# Side-chain changes in a nanobody against a putative XRE family regulator

The binder covered a lysine- and arginine-rich surface of a putative bacterial XRE family transcriptional regulator, formed mainly by a loop near the N-terminus, a second loop further along, and neighbouring helices.

Target sequence: MKHVKTRPKSIFAPRYIQFISDLVKIRKKKNWSQRKLAEVAKVSNCFIGRTETKERRLDLIETIDLMKHLGLSKAEIIKKIGKLL

Starting nanobody (VHH) sequence: QVQLQESGGGLVQAGGSLRLSCAASGRTLSDYDVGWFRQAPGKEREFVAAIIRRSGTTNYADSVKGRFTISRDNAKNTVYLQMNSLKPEDTAVYYCAAAESLSSTDVKVYWGQGTQVTVSS

Co-folded model of the target and the binder:
């Protein structure tokens, strides 16, 4: 087997783009800067910045933790992940 | 490493068409995921369309599906965005972007300079 089907990188993956866009909207609705979110989530400003530009892809646990730090309830997290199905 | 040059922008009436080009030098575009973003004044840059390295699989934002078509000409090392049925809300600076993997989680993105598209009503 020489080649496998290639999937788009995060910046060009529509489901991922929309998911990150939704998280950015939540941060902005709270009137939080990226710096404020980084402080709350105990990560670098660079991590938040690159995540929001989709240059750094979140894994599953990072995604869940970030949503918790954004103040999403368990039910809201399940609903947002369900949209990816 | 890869340098991107957009062209084809301009003024067009609503309902009209434009074709944008993104020509690359330095590297072969078929090795990159390549796409278009746009940014209207006072708004955030938003995804428009992408064509996936090698396979040529395409992805589109919902707002442009059925109206815009992305394609690639490997011989010319150029990616195109055919924009049909243009609306005033399509008015923006359009940017070409190419992405390569740095790791399993990180990419490097190369941006063109942008080309202005203005759709009058």
């Amino acid at each position: 087997m020489k080649h496998v089907k290639t999937r788009p990188k995060s910046i060009f993956a529509p489901r991922y783009i929309q998911f990150i866009s939704d998280l950015v909207k939540i941060r902005k609705k709270k009137n939080w800067s990226q710096r404020k979110l980084a402080e709350v989530a105990k990560v670098s400003n660079c991590f938040i910045g690159r995540t929001e530009t989709k240059e750094r892809r979140l894994d599953l646990i990072e995604t869940i933790d970030l949503m918790k730090h954004l103040g999403l309830s368990k039910a809201e997290i399940i609903k947002k992940i369900g949209k990816l199905l | 490493q890869v340098q991107l040059q957009e062209s084809g922008g301009g003024l067009v009436q609503a309902g009209g068409s434009l074709r944008l080009s993104c020509a690359a030098s330095g590297r072969t575009l078929s090795d990159y995921d390549v796409g278009w973003f746009r940014q209207a004044p006072g708004k955030e840059r938003e995804f428009v369309a992408a064509i996936i390295r090698r396979s040529g699989t395409t992805n589109y934002a919902d707002s442009v599906k059925g109206r815009f078509t992305i394609s690639r000409d490997n011989a010319k090392n150029t990616v195109y965005l055919q924009m049909n049925s243009l609306k005033p809300e399509d008015t923006a600076v359009y940017y070409c972007a190419a992405a390569e993997s740095l790791s399993s989680t990180d990419v490097k993105v190369y941006w063109g300079q942008g080309t202005q598209v203005t759709v009058s009503s």

Residues are numbered sequentially along each chain, not by an antibody scheme. Initially, the binder's framework residues Phe37 and Phe47 lay against the target's Phe12, CDR1 and CDR2 met the target's first loop, and CDR3 reached across to its Glu55 and Arg57. All structures and effects came from computational prediction, and none was measured.

## Step 1. S104D

The binder's Ser104, in CDR3, made a backbone hydrogen bond to the target's Arg57. The S104D variant was predicted to bind better and was kept. Asp104 had no stable contact, although the binder's Ala99 now touched the target's Lys9. Added negative charge may have suited this basic surface, but the contacts gave no clear explanation.

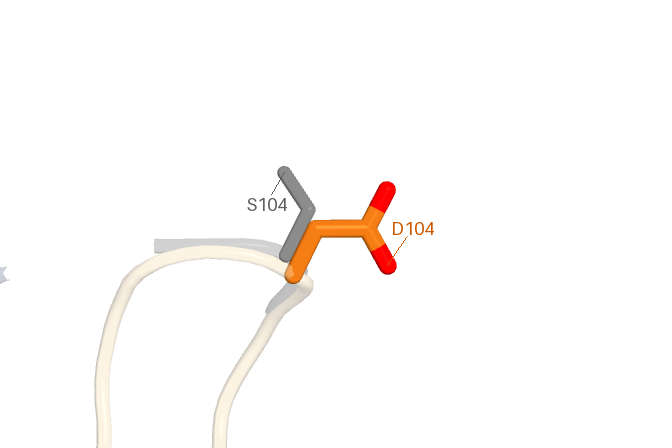
S104D, with the old side chain gray and the new one orange; target residues, blue in close-ups, were too distant to draw here. The close-ups each come from a single predicted structure, whose polar contacts are dashed; a bond that most other predictions lack is treated as absent in the text.

## Step 2. R54N and V109M

The binder's Arg54, in CDR2, had no stable contact, while its Val109, in CDR3, rested on the target's Ile11 and Glu55. Together, R54N and V109M were predicted to reduce affinity sharply and were discarded. No reliable complex emerged. The longer methionine may have crowded Ile11, but the two effects could not be separated.

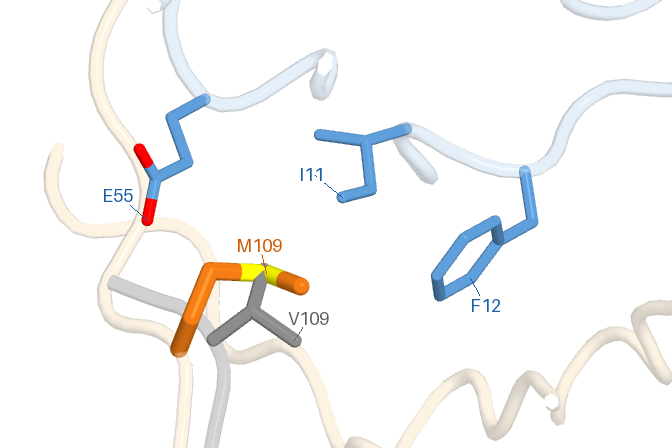
V109M with the target's Ile11, Phe12 and Glu55.

## Step 3. G35Q and D106K

The binder's Gly35, in CDR1, grazed the target's Phe12, and its Asp106, in CDR3, formed a salt bridge with the target's Arg50 and touched Arg56. Swapped into the best design so far, G35Q and D106K severely impaired predicted binding and were dropped. The binding orientation became uncertain. Glutamine could have crowded Phe12, or lysine could have been repelled by the arginines.

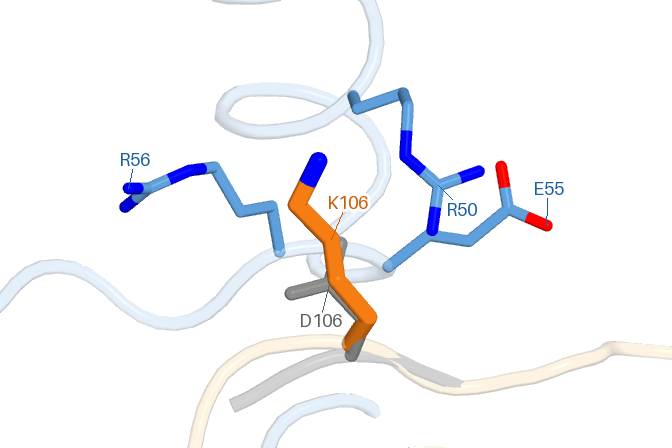
D106K, overlaid on the earlier design's pose, with the target's Arg50, Glu55 and Arg56.

## Step 4. S101D and V107I

In CDR3, Ser101 hydrogen-bonded to the target's Lys9, while Val107 lay against the target's Lys9 and Glu55 and made backbone hydrogen bonds to Arg50 and Glu55. The S101D/V107I form was predicted to grip more tightly and became the best design so far.

Asp101 formed salt bridges with the target's Lys9 and Arg57, and Ile107 reached the target's Ile11 while keeping both backbone bonds. The backbones of the binder's Ser103 and Asp104 also bonded to Arg57. Charge pairing and fuller hydrophobic packing were both plausible contributors.

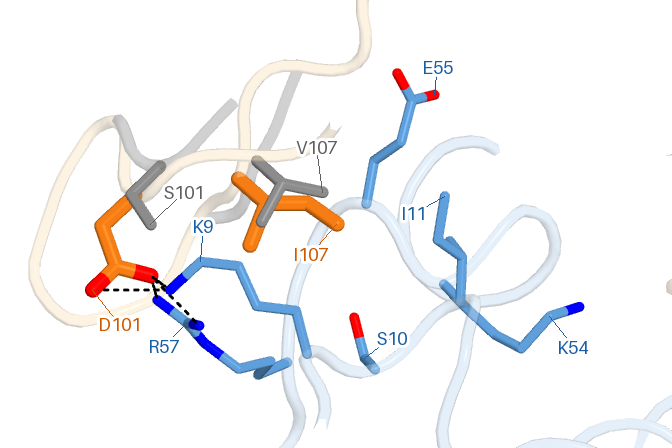
V107I and S101D with the target's Lys9, Ile11, Glu55 and Arg57.

## Step 5. A50L

The binder's Ala50, in CDR2, sat against the target's Phe12. The A50L variant was predicted to bind far worse and was set aside. It could not be placed on the target with confidence, suggesting that leucine took up space needed by the aromatic ring.

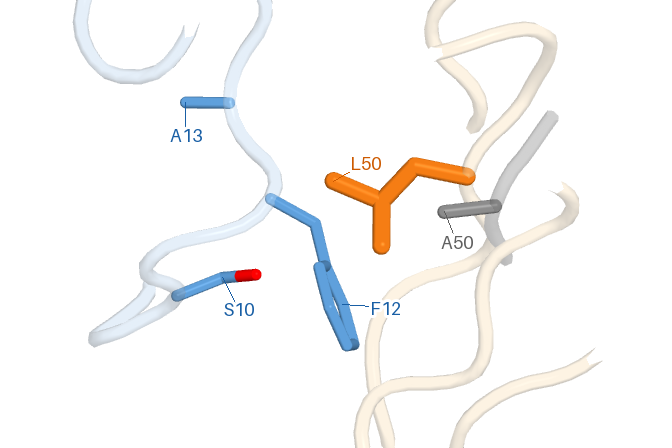
A50L with the target's Ser10, Phe12 and Ala13.

## Step 6. R53V

The binder's Arg53, in CDR2, touched the target's Thr6 and Lys9 and hydrogen-bonded to the backbone of Arg7, with its positive charge close to that of Lys9. R53V was predicted to enhance affinity and was carried forward. Val53 only brushed Lys9, and the binder's Ser55 now met Thr6. Relief of charge repulsion probably outweighed the lost hydrogen bond.

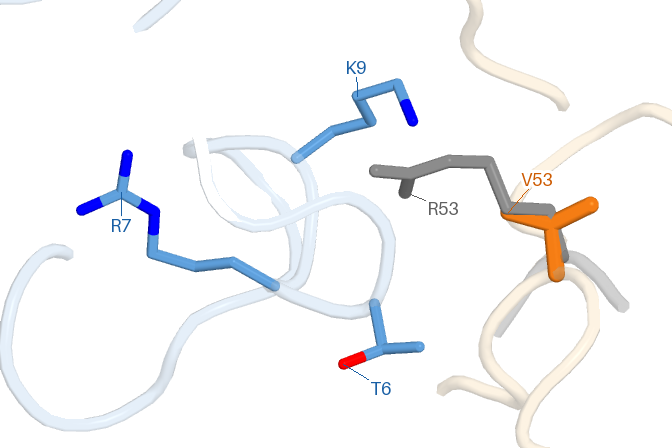
R53V with the target's Thr6, Arg7 and Lys9.

## Step 7. T105W

The binder's Thr105, in CDR3, shared a backbone-to-backbone hydrogen bond with the target's Arg57. Introducing T105W impaired predicted binding, so threonine stayed. Trp105 kept the bond and leaned on the target's Arg56, but the binder's Asp106 lost its contact there. The large ring may simply have displaced a useful neighbour.

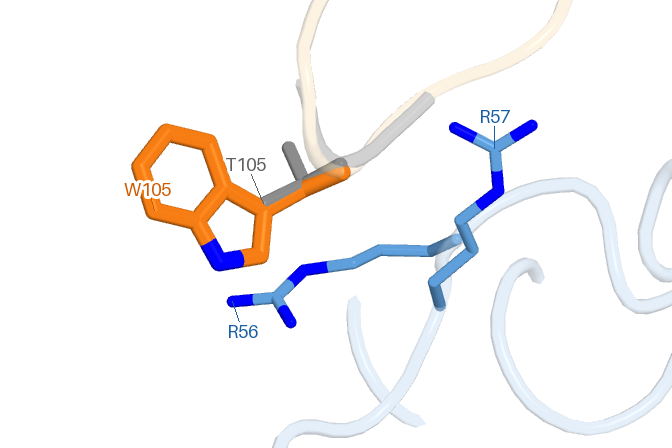
T105W with the target's Arg56 and Arg57.

## Step 8. D101E

In the best design so far, the binder's Asp101 lay against the target's Lys9 and formed a salt bridge with Arg57. The D101E form was predicted to grip less tightly and was not retained. Glu101 paired with the target's Lys5 instead, and the binder lost its Ser103 bond to Arg57 and its Glu44 salt bridge to Lys28. With charge unchanged, the extra methylene appeared to misplace the carboxylate.

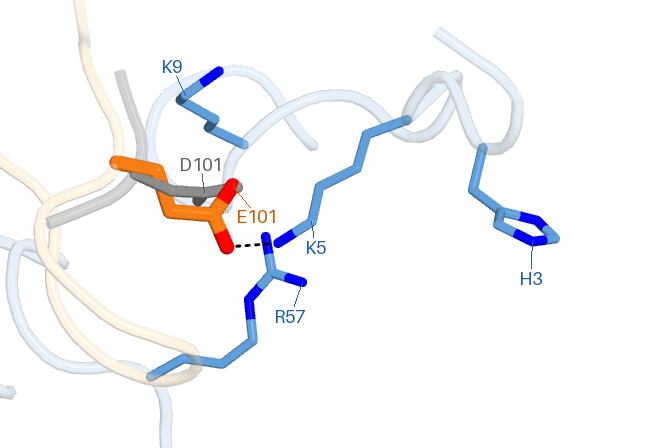
D101E with the target's Lys5, Lys9 and Arg57.

## Step 9. A50Q, D101G and D104V

The binder's Ala50 contacted the target's Phe12, Asp101 engaged Lys9 and Arg57, and Asp104 bonded to Arg57 through its backbone. The A50Q/D101G/D104V variant was dropped, with far worse predicted binding. No dependable structure of the complex resulted. Crowding at position 50, as suspected for leucine, and the removal of two negative charges were both possible causes.

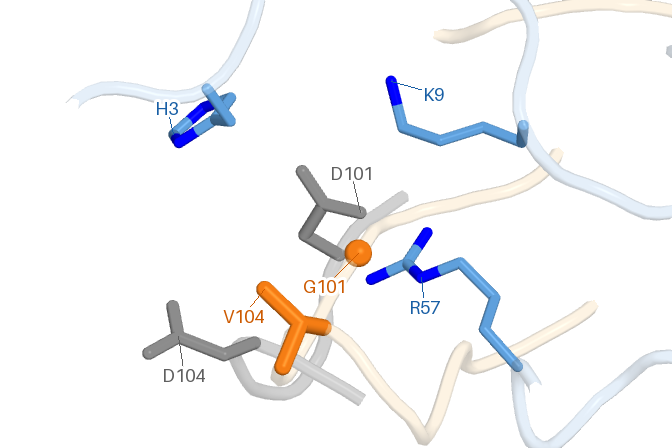
D101G and D104V, overlaid on the earlier design's pose, with the target's His3, Lys9 and Arg57.

## Step 10. E100D, D101R and S103H

In CDR3, Glu100 grazed the target's Lys9, Asp101 engaged Lys9 and Arg57, and Ser103 made a backbone bond to Arg57. The combination of E100D, D101R and S103H was computed to be strongly affinity-reducing and was discarded.

Asp100 still grazed Lys9, Arg101 touched it but lost the salt bridge to Arg57, and the backbone bond at 103 switched to Lys9. Reversing a charge between two basic target residues was a likely cost, though it was not tested alone.

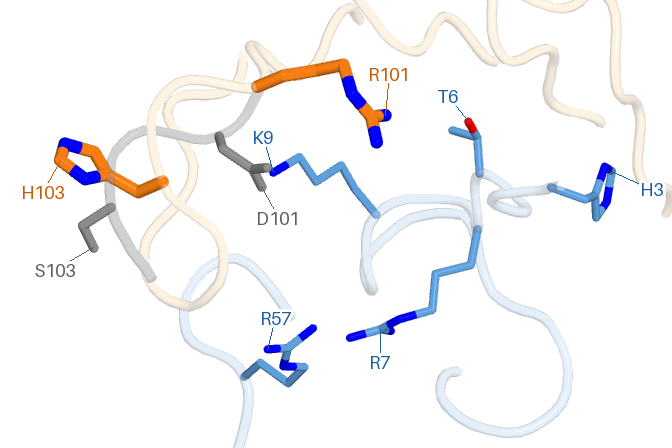
D101R and S103H with the target's Arg7, Lys9 and Arg57.

## Step 11. S103I

The binder's Ser103 contacted the target's Arg57 through a backbone hydrogen bond. In the best design so far, S103I greatly impaired predicted binding and was not adopted. Ile103 had no stable contact, although the binder's Thr105 and Ile107 gained contacts with Arg57. Because histidine had also lost this bond, the loop's shape may have depended on a small residue here.

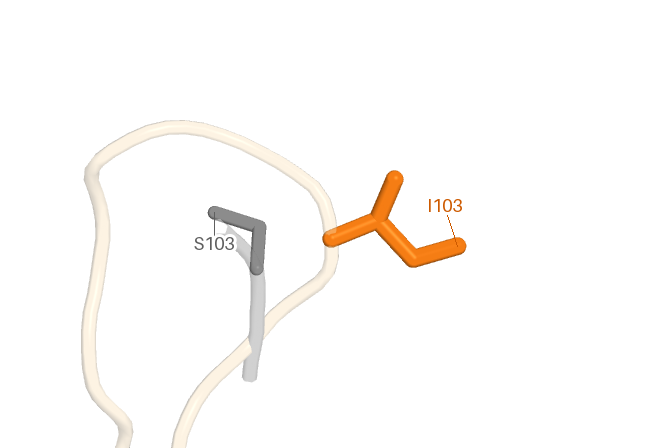
S103I, with no target residue near enough to draw.

## Step 12. G35S

The binder's Gly35 lay just within reach of the target's Phe12. The G35S form was predicted to grip far less tightly, and glycine was kept. Ser35 pressed on Phe12, and surrounding contacts shifted, with the binder's Phe37 exchanging the target's Ile11 for Ile17. Even a small side chain seemed to disturb the seating of Phe12, consistent with the earlier glutamine variant.

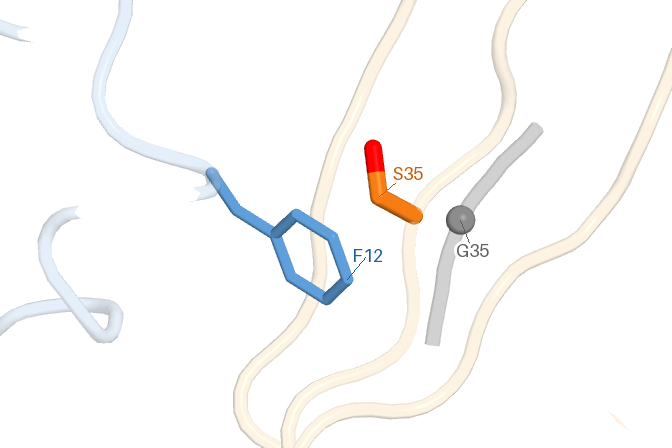
G35S with the target's Phe12.

## Step 13. I107T

The binder's Ile107 rested on the target's Lys9, Ile11 and Glu55, and shared a backbone hydrogen bond with Glu55. The I107T variant was predicted to bind worse and was dropped. Thr107 retained only the Glu55 contacts, suggesting that a shorter, more polar side chain left Lys9 and Ile11 less well covered.

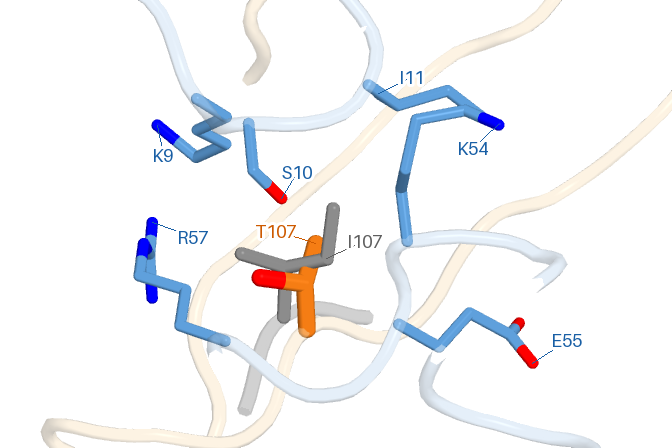
I107T with the target's Lys9, Ile11 and Glu55.

## Step 14. I107V

The same Ile107, spanning the target's Lys9, Ile11 and Glu55, was returned to the original valine. I107V was predicted to reduce affinity, so isoleucine remained. Like threonine, valine kept Glu55 but lost Lys9 and Ile11, which pointed to reach more than polarity. This reversal also supported a contribution from V107I in step 4.

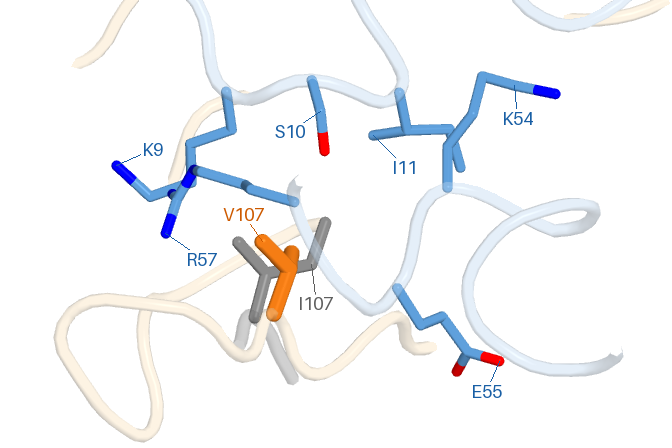
I107V with the target's Lys9, Ile11 and Glu55.

## Step 15. D33G

The binder's Asp33, in CDR1, formed a salt bridge with the target's Lys9, hydrogen-bonded to its backbone, and touched both Lys9 and Phe12. Substituting D33G severely impaired predicted binding, and the change was discarded. No well-defined complex was obtained, probably because glycine could supply none of these side-chain interactions.

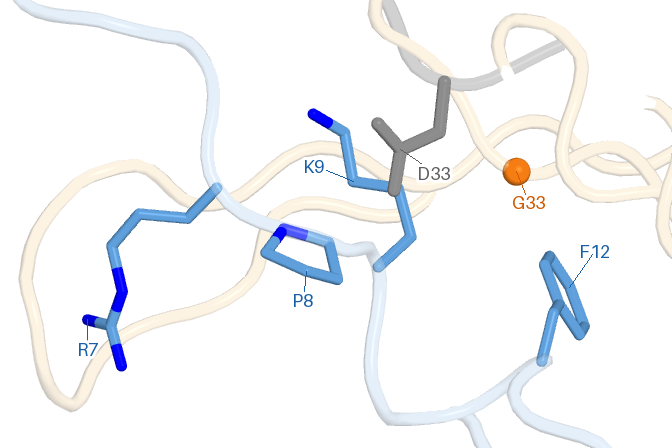
D33G with the target's Pro8, Lys9 and Phe12.

## Step 16. S55Q and A97I

The binder's Ser55, in CDR2, touched the target's Thr6, and its Ala97, in CDR3, touched Phe12. The S55Q/A97I form was predicted to grip far less tightly and was set aside. Gln55 moved to the target's Lys5, while Ile97 stayed on Phe12. Added bulk beside Phe12 was a possible cause, but the contacts did not explain so large a loss.

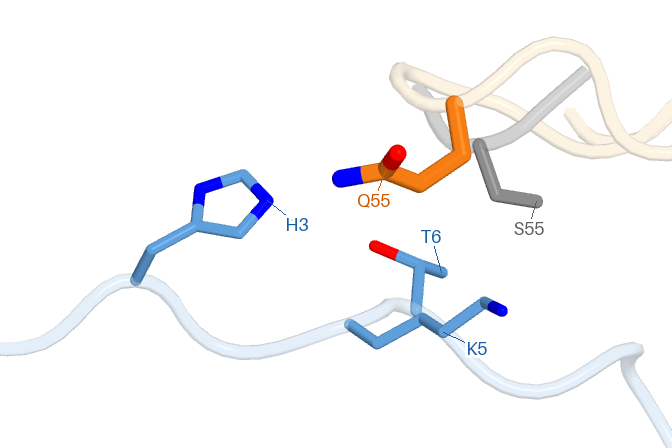
S55Q with the target's His3, Lys5 and Thr6.

## Step 17. D33Y, A50L and I107N

The binder's Asp33 held the target's Lys9 and Phe12, Ala50 adjoined Phe12, and Ile107 spanned Lys9, Ile11 and Glu55. The D33Y/A50L/I107N variant was predicted to bind far worse and was dropped. Its position on the target was unresolved. A50L had produced this result alone, so little could be learned about the other changes.

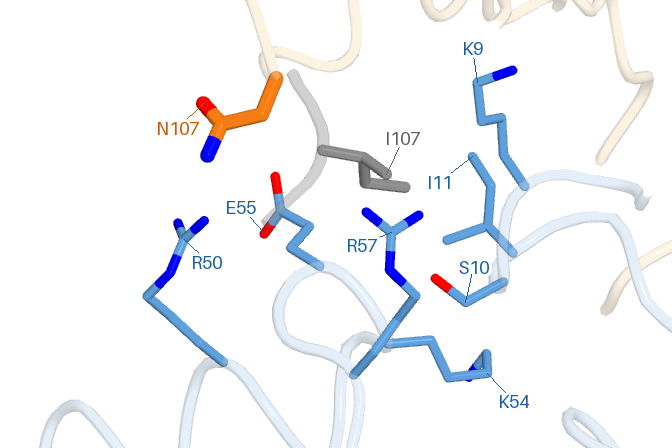
I107N, overlaid on the earlier design's pose, with the target's Lys9, Ile11 and Glu55.

## Step 18. R54G, T57I and D106Y

The binder's Arg54 and Thr57, in CDR2, had no stable contacts, while its Asp106 formed a salt bridge with the target's Arg50 and touched Arg56. Together, R54G, T57I and D106Y were predicted to enhance affinity and were kept.

Gly54 and Ile57 also lacked stable contacts. Tyr106 lay against both target arginines and hydrogen-bonded to Arg56. Aromatic rings pack well on arginine, which may have compensated for the lost salt bridge, and removing the binder's Arg54 may have eased repulsion. No change could be credited individually.

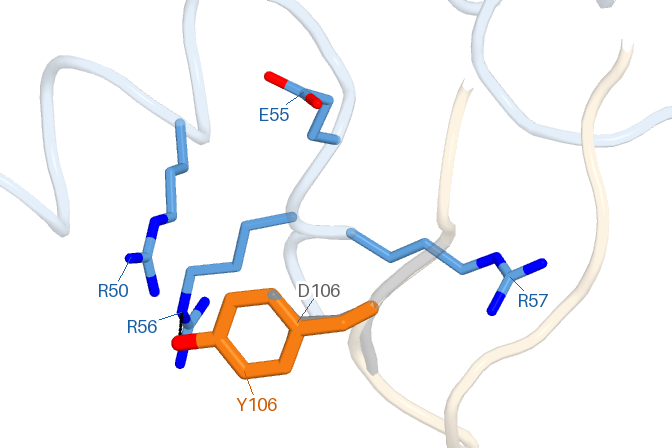
D106Y with the target's Arg50, Arg56 and Arg57.

## The resulting design

The best design overall carried R53V, R54G, T57I, S101D, S104D, D106Y and V107I. It had a confidently modelled interface and was predicted to bind far better than the starting nanobody.

Final sequence: QVQLQESGGGLVQAGGSLRLSCAASGRTLSDYDVGWFRQAPGKEREFVAAIIVGSGITNYADSVKGRFTISRDNAKNTVYLQMNSLKPEDTAVYYCAAAEDLSDTYIKVYWGQGTQVTVSS

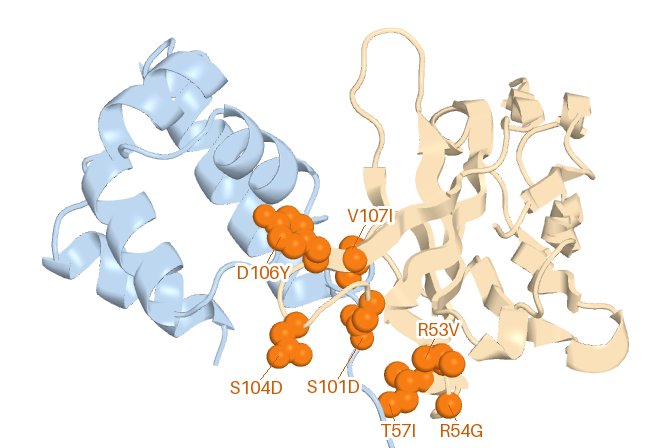
The final complex, with the target pale blue, the binder pale orange, and side chains differing from the start as orange spheres.

## What the predictions favored

Around the target's Phe12, the predictions favored the binder's aromatic Phe37 and Phe47, which were never varied, together with small residues that left room for the ring. Enlarging Gly35 or Ala50 was very costly, and enlarging Ala97 was suspect. Beside the target's Ile11, isoleucine at binder position 107 did better than shorter side chains, with Val109 packed alongside.

Facing the target's Lys9 and Arg57, the predictions favored aspartate at binder positions 33, 101 and 104, and neutral valine over arginine at 53. Length mattered as well as charge, since glutamate could not replace Asp101. Against the target's Arg50 and Arg56, tyrosine at 106 suited the best design, although it was never tested alone.

The binder's CDR3 backbone, from 103 to 107, held the target's Glu55 and Arg57 through hydrogen bonds, with Ser103 and Thr105 preferred over the larger residues tried. The main things to avoid were positive charge near the target's basic residues, bulk at 103 or 105, and crowding of Phe12.